Mutating a minibinder against a Geodia barretti luciferase-like domain

A methionine on a target helix, touched by four binder side chains, marks this site on the luciferase-like domain-containing protein of Geodia barretti. Nearby, the 86-residue binder pairs its first strand with a target strand. Every structure and binding outcome here comes from computation, with nothing measured.

Target sequence: MDIEELKTNLQEYKDEWRSAGHPGDGGDINVRVPMYIAPSESEAIEEPKDSIEAFFSRQRELFEYSLGRQGVEVSEKRQARYEKLANSTYEDLLETRVIFGSPEQVIDRLHEFQDMLGITGITAELNPGGFLPKQAVQRSLALLTQEVMPEFK

Starting binder: SSSSFSFFLSLTNLPGGDSSADVVISDDSDDDDDIEDGTYVFPKDDDDTKTATIKFNGFTITFPKDPGKSIRVDVKDGFLKIRYID

A model of the two together, with the target as the first chain:
């Protein structure tokens, strides 16, 4: 699910929470997202590219395989998600499905998520796509804990 | 002061990217040093140490301590939940 769909779904959740008479904007809200942090923007964009693109390519293949086996019923929502994913460029993925950036960019993006979505936490998938070398994941993790997290104390 | 933001860290492999199977042969692995499940509270920054360090899932994770807040780490089922607390 991309971030725009997530925003819409969370707004519906918050509206129903308030309609039911509950205080505030809702309970704890946590979003899971692939995350990669590097010292520069170009490194953060280039280094995870092949890994995360392989993941989304695999997601398209699984969807197409499911259509072939069942051959019959696909909901409008499932078909729309497939078409959006199939037509996405890497630039689209960077804007809508992941958080990749320098420490400063990641901090700014997380603040945007707090403001737009009202999240109380984030689940960072730190090996986007699963194929990053351990050293890259270790460096991204170090930047997360040492430079990003202290901004949310 | 009550609303803290939590980081949940996932270092597990995604489908099709399981690298842990490739290291089955190396049984002298670092996994013995991994932190056990539980709740850990690291104290505020003081004169003795400026960072807290844990090992988790074969990674070394280092947190800068804060002079006004402690760090709470909950470890469960291969996940870390981390936040600063008063």
């Amino acid at each position: 699910m991309d971030i725009e769909e997530l925003k819409t779904n969370l707004q519906e959740y918050k509206d129903e929470w308030r309609s039911a008479g509950h205080p505030g904007d809702g309970g704890d809200i946590n979003v899971r997202v692939p995350m990669y942090i590097a010292p520069s923007e170009s490194e953060a964009i280039e280094e995870p590219k092949d890994s995360i693109e392989a993941f989304f390519s695999r997601q398209r293949e699984l969807f197409e395989y499911s259509l072939g086996r069942q051959g019959v019923e696909v909901s409008e929502k499932r078909q729309a998600r497939y078409e959006k994913l199939a037509n996405s460029t890497y630039e689209d993925l960077l804007e809508t499905r992941v958080i990749f950036g320098s420490p400063e960019q990641v901090i700014d993006r997380l603040h945007e998520f707090q403001d737009m979505l009202g999240i109380t936490g984030i689940t960072a998938e730190l090996n986007p796509g699963g194929f990053l070398p351990k050293q890259a994941v270790q460096r991204s993790l170090a930047l997360l804990t040492q430079e990003v997290m202290p901004e949310f104390k | 002061s009550s609303s803290s933001f939590s980081f949940f860290l996932s270092l597990t492999n995604l489908p099709g990217g399981d690298s842990s199977a490739d290291v089955v042969i190396s049984d002298d692995s670092d996994d013995d040093d991994d932190i056990e499940d539980g709740t850990y509270v690291f104290p505020k920054d003081d004169d003795d140490t400026k960072t807290a360090t844990i090992k988790f899932n074969g990674f070394t994770i280092t947190f800068p301590k804060d002079p006004g807040k402690s760090i709470r780490v909950d470890v469960k089922d291969g996940f870390l939940k981390i936040r600063y607390i008063d």

Mutations are always in the binder. The baseline is the best design so far, and each mutant is built from it and compared with it.

1. Binder Ser6 makes backbone hydrogen bonds with target Thr120 and Ile122, while Phe56 has no steady contact. Is a colleague right that Ser6Ala/Phe56Trp binds more poorly? No, predicted binding is stronger, and this becomes the baseline. Ala6 keeps the bonds, and Trp56 reaches target Leu126 and Leu141. The larger ring may cover more hydrophobic surface, though neither mutation is tested alone.

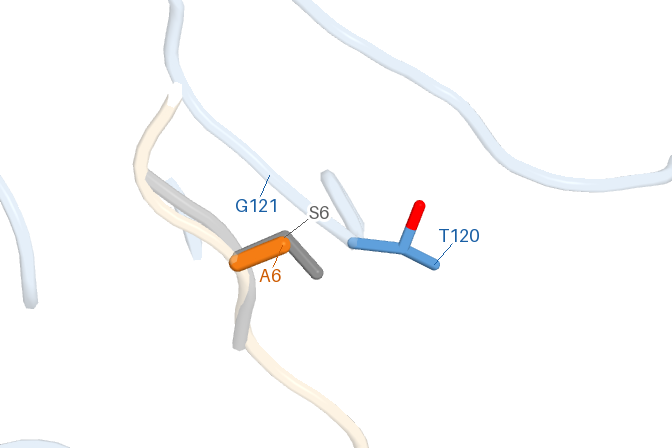
Ser6Ala beside target Thr120 and Gly121, with the old side chain gray, the new one orange and target residues blue. The close-ups each come from a single predicted structure, whose polar contacts are dashed; only those that persist from model to model count as bonds in the text.

2. Binder Ser10 hydrogen-bonds to target Ala124, Glu125 and Leu126, and Trp56 rests on Leu126 and Leu141. Is Ser10Asn/Trp56Ile likely to hurt? No, predicted binding stays about level. Yet the pose shifts, Asn10 only grazes Ala124, and Ile56 loses contact. The contacts do not explain this tolerance.

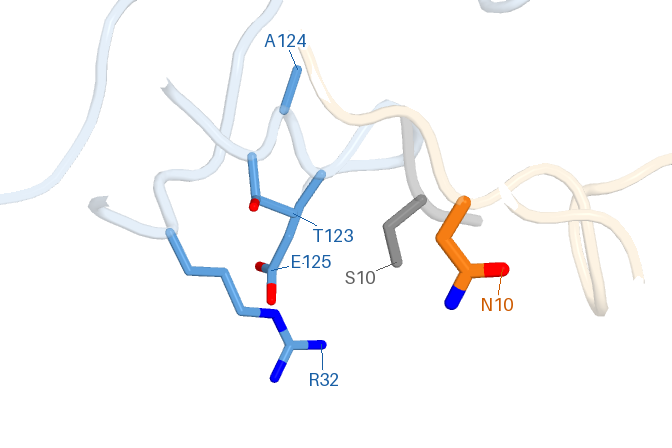
Ser10Asn near target Arg32, Thr123, Ala124 and Glu125.

3. Binder Thr12 hydrogen-bonds to target Arg32 and Glu125, Ile82 touches target Met149, and Glu36 has no steady partner. What is the verdict on Thr12Asn/Glu36Lys/Ile82Leu? Unfavourable, with far weaker predicted binding. The pose moves, Asn12 just brushes Glu125, Leu82 leaves Met149, and binder Asp66 loses its salt bridge to target Lys153. These scattered losses suggest a general misfit.

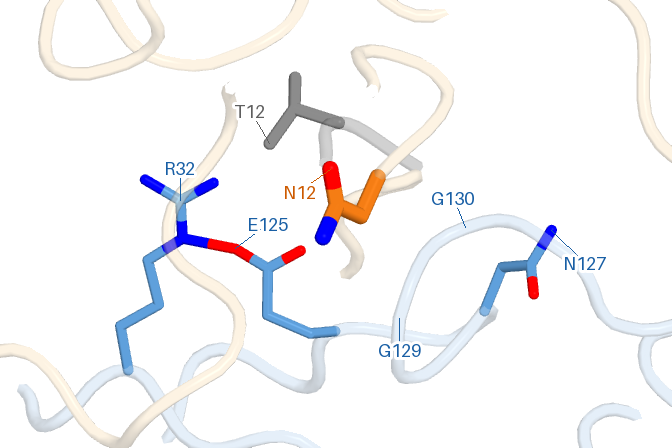
Thr12Asn near target Arg32, Glu125 and Asn127.

4. Binder Phe8 lies against target Asn30 and Thr123, Phe63 meets target Thr145, and Phe79 makes no lasting contact. Is Phe8Ile/Phe63Val/Phe79Leu a poorer binder? No, it is predicted to be better and becomes the baseline. Ile8 retains Thr123 and its strand pairing, Val63 retains Thr145, and Leu79 stays off the interface. Beta-branched isoleucine and valine suit strands, which may help, but the credit cannot be divided.

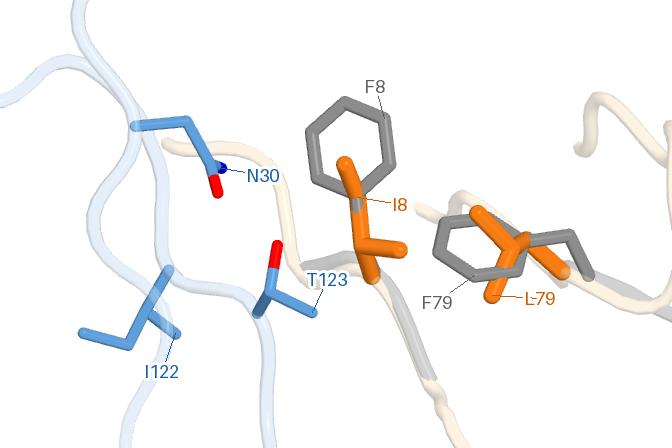
Phe8Ile and Phe79Leu, with target Asn30, Ile122 and Thr123.

5. The backbone of binder Thr12 bonds to target Glu125, while Pro15 has no steady partner. Is the binder improved by Thr12Asn/Pro15Asp? It appears not; the prediction hardly changes. Asn12 skims Glu125, and Asp15 skims target Phe55 and Gln59. That loop hydrogen bond seems dispensable.

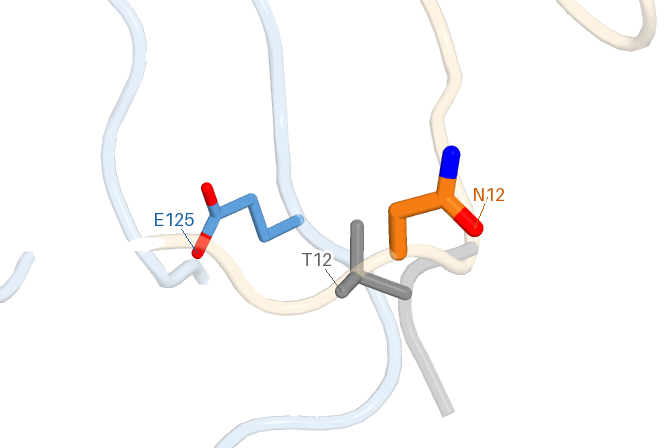
Thr12Asn beside target Glu125.

6. Binder Phe7 nestles among target Leu110, Ile122, Leu144, Val148, Met149 and Phe152, and Leu11 touches Leu126. A colleague expects Phe7His/Leu11Ile to bind more poorly; is that so? Yes, far more poorly in the prediction. In a shifted pose, His7 bonds to the backbone of target Phe152 and Lys153, while Ile11 adds target Leu141 and Leu144. Polar histidine probably suits the greasy pocket badly, although Ile11 may contribute.

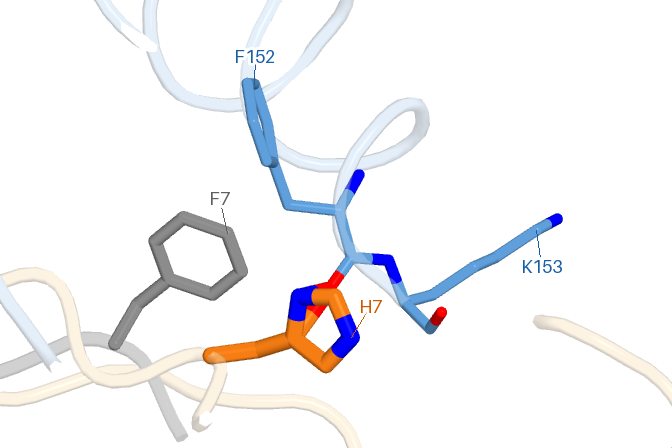
Phe7His with target Phe152 and Lys153, the old binder laid onto the new pose.

7. Binder loop residues Ser19 and Asp27 have no steady target contact. Would Ser19Asp/Asp27Glu harm the interaction? No, it is predicted to stay much the same. Asp19 forms a salt bridge with target Arg78, and Glu27 remains free. Water competes for exposed charges, which may explain the lack of gain.

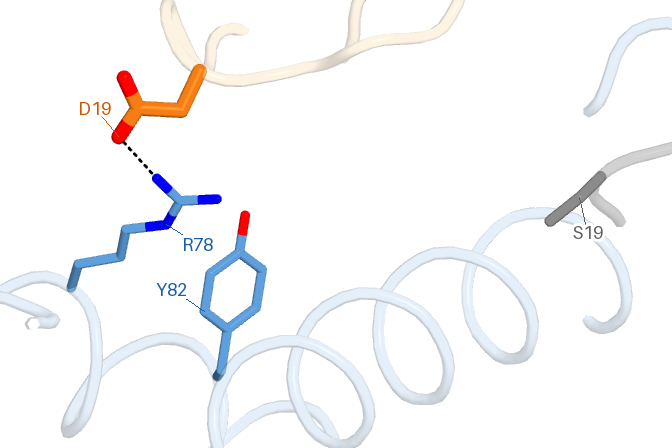
Ser19Asp with target Arg78 and Tyr82, the old binder laid onto the new pose.

8. Binder Ile8 touches target Thr123; Phe59 covers target Lys134, Val137, Gln138 and Leu141; and Tyr84 leans on target Pro150 and Lys153. How should Ile8Val/Phe59Leu/Tyr84Asn be judged? Unfavourably: modelled binding is far weaker. Val8 and Leu59 keep their partners, but Asn84 trades its packing for a bond to the target Phe152 backbone. Binder Val63, Pro64 and Asp66 also lose packing. Removing the tyrosine ring may loosen this end, though the other mutations remain suspects.

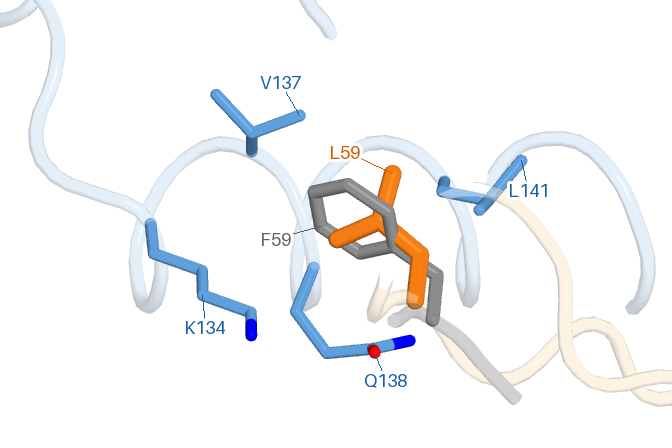
Phe59Leu against target Lys134, Val137, Gln138 and Leu141.

9. Binder Ser10 pairs with the target strand and bonds to its Glu125, whereas Val24 and Asp33 lack steady contacts. Is Ser10Ala/Val24Thr/Asp33Glu a poorer binder? No, it is computed to be equivalent. Ala10 loses the Glu125 bond but keeps the backbone pairing, so the hydroxyl seems unnecessary.

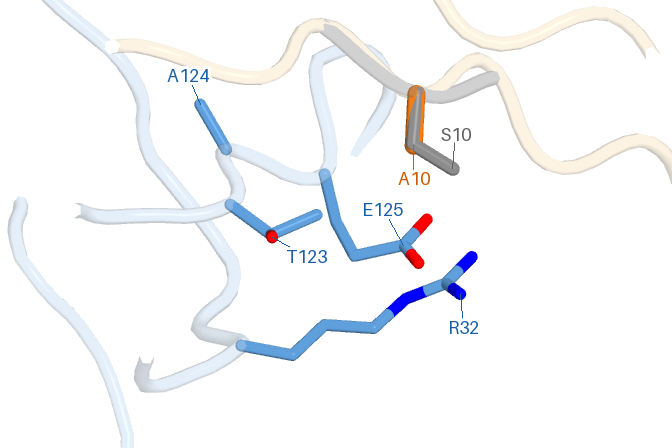
Ser10Ala near target Arg32, Thr123, Ala124 and Glu125.

10. Binder Ala6 and Ser10 pair with the target strand, and Ser10 and Thr12 bond to target Glu125. Does Ala6Ser/Ser10Ala/Thr12Asn improve matters? Apparently not; predicted binding is similar. Both Glu125 bonds go, but the pairing survives. Serine's harmless return suggests that Ala6 did little for the first mutant.

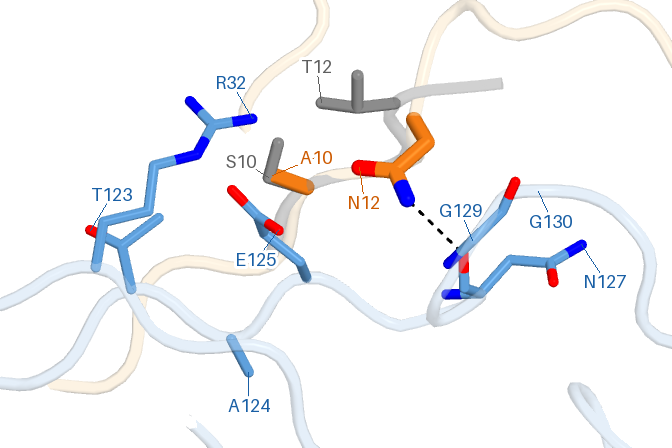
Ser10Ala and Thr12Asn near target Arg32, Glu125 and Asn127.

11. Binder Leu14 grazes target Phe55, Ile82 touches target Met149, and Ile85 has no steady partner. Is a colleague right to expect weaker binding from Leu14Glu/Ile82Leu/Ile85Val? No, the predictions are comparable. Glu14 loses contact, while Leu82 holds Met149 this time. With Thr12Asn also tolerated, mutant 3's decline may reflect Glu36Lys, the combination or its earlier baseline.

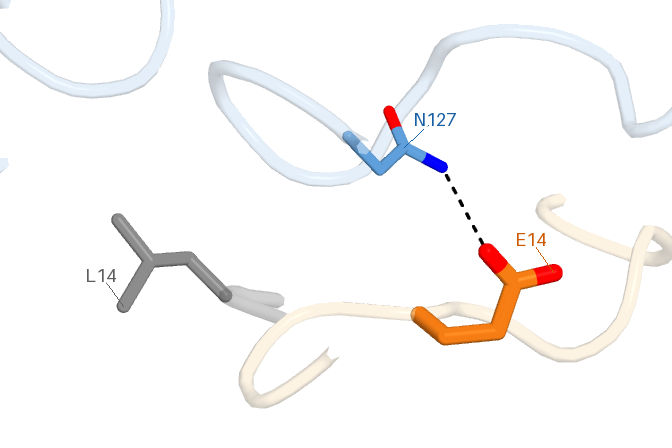
Leu14Glu near target Asn127, the old binder laid onto the new pose.

12. Binder Ser10 and Thr12 bond to target Glu125, and Asp34 makes no lasting contact. Might Ser10Ala/Thr12Asn/Asp34Thr hurt? No, the modelled interaction holds about steady. Ala10 stays paired and Asn12 merely brushes target Arg32, again suggesting that Glu125 needs no partner.

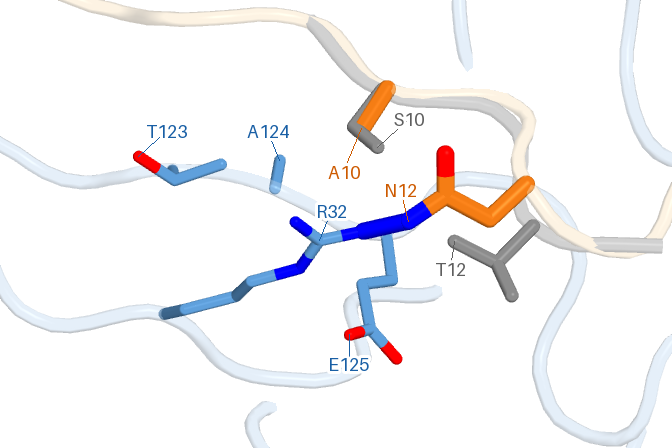
Ser10Ala and Thr12Asn near target Arg32, Thr123 and Glu125.

13. Binder Ile8 touches target Thr123, Ser10 bonds to target Glu125, and Leu14 skims target Phe55. What is the verdict on Ile8Phe/Ser10Lys/Leu14Pro? Neutral, by prediction. Phe8 adds target Asn30 and Ile122, Lys10 makes only backbone bonds, and Pro14 meets target Phe131. Position 8 appears permissive, weakening the case for Ile8 in mutant 4.

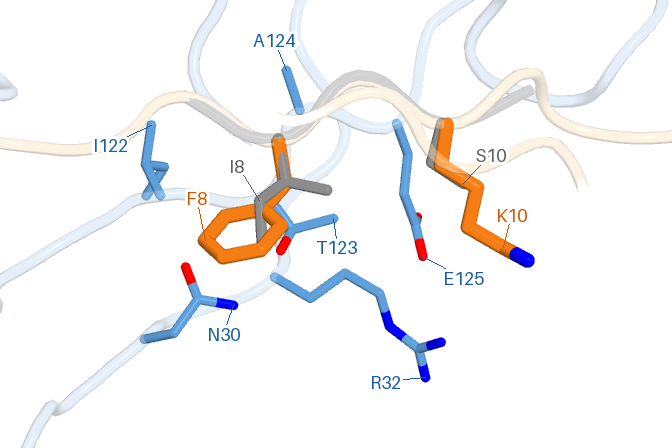
Ile8Phe and Ser10Lys near target Asn30, Arg32, Thr123 and Glu125.

14. Binder Leu9 rests on target Leu126, and Ser10 bonds to target Glu125. Is Leu9Ala/Ser10Ile a poorer binder? Yes, it is predicted to be. Ala9 still touches Leu126, and Ile10 stays paired while packing against target Arg32, Thr123 and Glu125. Since position 10 has accepted varied residues, lost hydrophobic bulk at 9 is the likelier cause, though isoleucine could be an exception.

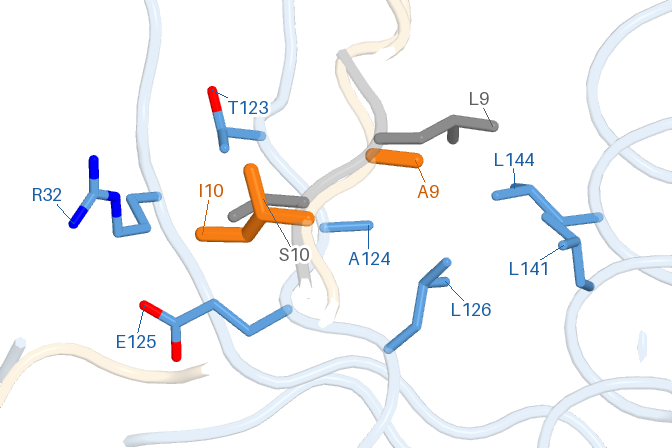
Ser10Ile and Leu9Ala with target Arg32, Glu125, Leu126, Leu141 and Leu144.

15. Binder Phe7 fills the hydrophobic pocket, and Ile61 lies on target Leu141 and Thr145. Is the binder improved by Phe7Leu/Ile61Met? It seems not; computed binding is about the same. Leu7 reaches only target Leu144 and Met149, while Met61 keeps both partners. Set beside histidine, this suggests that position 7 needs hydrophobicity more than a ring.

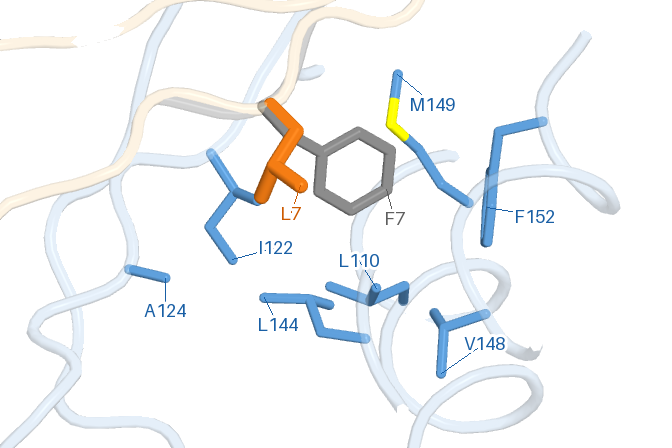
Phe7Leu among target Leu110, Ile122, Leu144, Val148, Met149 and Phe152.

16. Binder Phe5 contacts target Gln114, Ile119 through Ile122, and Phe152; Leu11 touches target Leu126; and Pro64 meets target Gln146 and Pro150. Does Phe5Tyr/Leu11Tyr/Pro64Lys bind more poorly, as a colleague suspects? Yes, the prediction agrees. Tyr5 keeps its neighbours, Tyr11 moves to target Asn127 and Val137, and Lys64 retains only Pro150. Binder Leu9 also leaves Leu126, so poorer cover of that leucine may contribute.

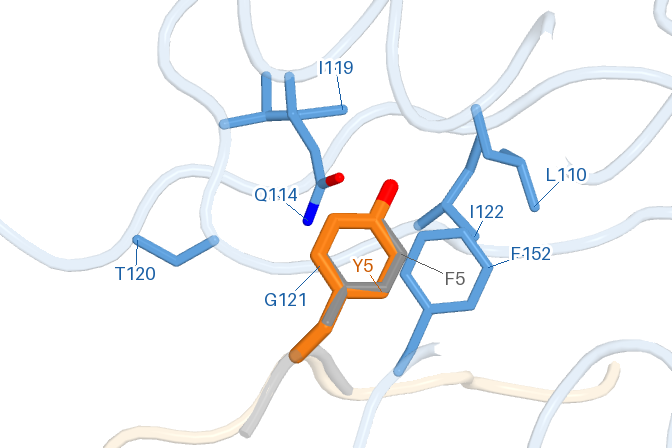
Phe5Tyr near target Gln114, Ile119, Ile122 and Phe152.

17. Binder Phe5 sits against target Ile119 and Phe152, among others, and Phe59 spans target Lys134, Val137, Gln138 and Leu141. Is Phe5Tyr/Phe59Trp likely to hurt? Yes, predicted binding weakens. Tyr5 keeps its contacts, but Trp59 loses Lys134, as does the backbone of binder Gly58. Tryptophan may be too bulky. Alternatively, since both Tyr5 mutants decline, its hydroxyl may be costly to bury.

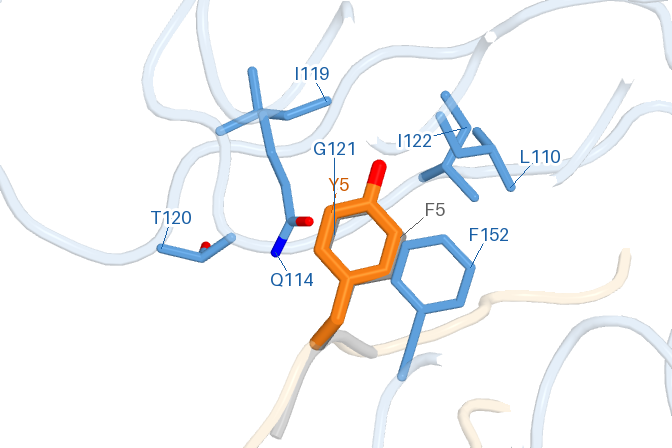
Phe5Tyr with target Leu110, Gln114, Ile119 and Phe152.

18. Binder Ala6 pairs with the target strand, Trp56 touches target Leu126, and Val63 meets target Thr145. How does Ala6Ser/Trp56Phe/Val63Phe fare? Unfavourably, with weaker predicted binding. Ser6 stays paired and Phe63 keeps Thr145, but Phe56 loses contact. Serine was tolerated before, which points to 56, 63 or both; mutant 2 cautions against blaming the lost tryptophan contact alone.

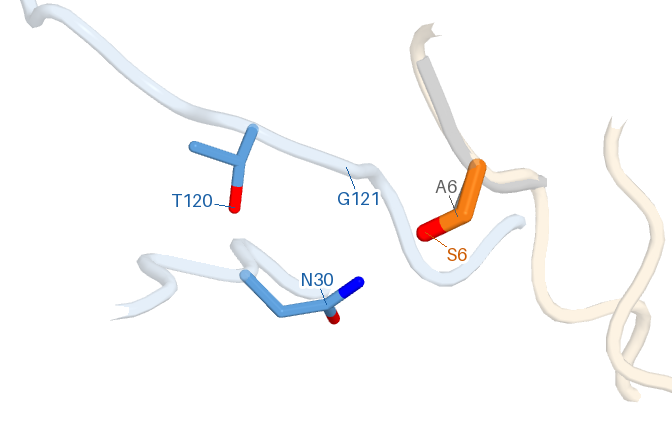
Ala6Ser near target Asn30, Thr120 and Gly121.

19. Binder Ala6 bonds to target Thr120 and Ile122, while Pro15 and Gly16 have no steady partners. Is Ala6Thr/Pro15Tyr/Gly16Val a poorer binder? No, it is modelled as equivalent. Thr6 keeps both backbone bonds and the loop residues stay clear, suggesting that any of these small side chains serves at 6.

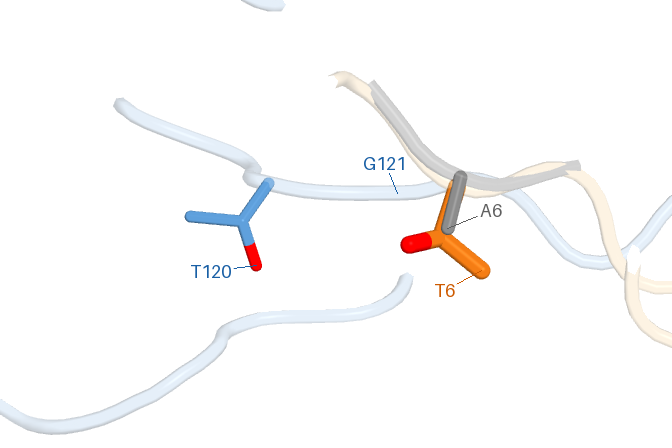
Ala6Thr beside target Thr120 and Gly121.

The best design is mutant 4, carrying Ser6Ala/Phe8Ile/Phe56Trp/Phe63Val/Phe79Leu relative to the start. Its predicted binding is far better than the starting binder's, with a confidently modelled interface.

Final binder: SSSSFAFILSLTNLPGGDSSADVVISDDSDDDDDIEDGTYVFPKDDDDTKTATIKWNGFTITVPKDPGKSIRVDVKDGLLKIRYID

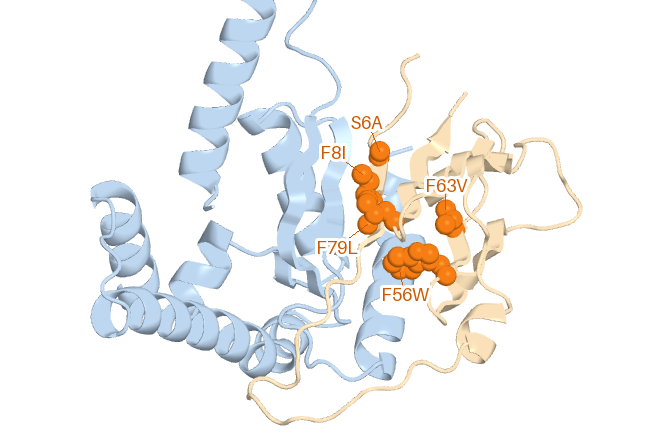
The final complex, with the target pale blue, the binder pale orange and side chains that differ from the start as orange spheres.

The predictions favour a strand that pairs through binder positions 6, 8 and 10 with target Thr120, Ile122, Ala124 and Leu126. Side chains at those positions can vary, and extra polar contacts at the rim bring no evident gain. The hydrophobic positions appear to ask more: phenylalanine at 5, phenylalanine or leucine in the pocket at 7, and leucine at 9 and 11 near target Leu126. Along the target helices, the predictions favour Phe59, isoleucine or methionine at 61, isoleucine or leucine at 82, and Tyr84, with Trp56 and Val63 best kept together. Although these mutations were only tested in combination, the predictions argue against a polar residue at 7, tyrosine at 5, a smaller residue at 9, replacing Phe59 and removing the ring at 84.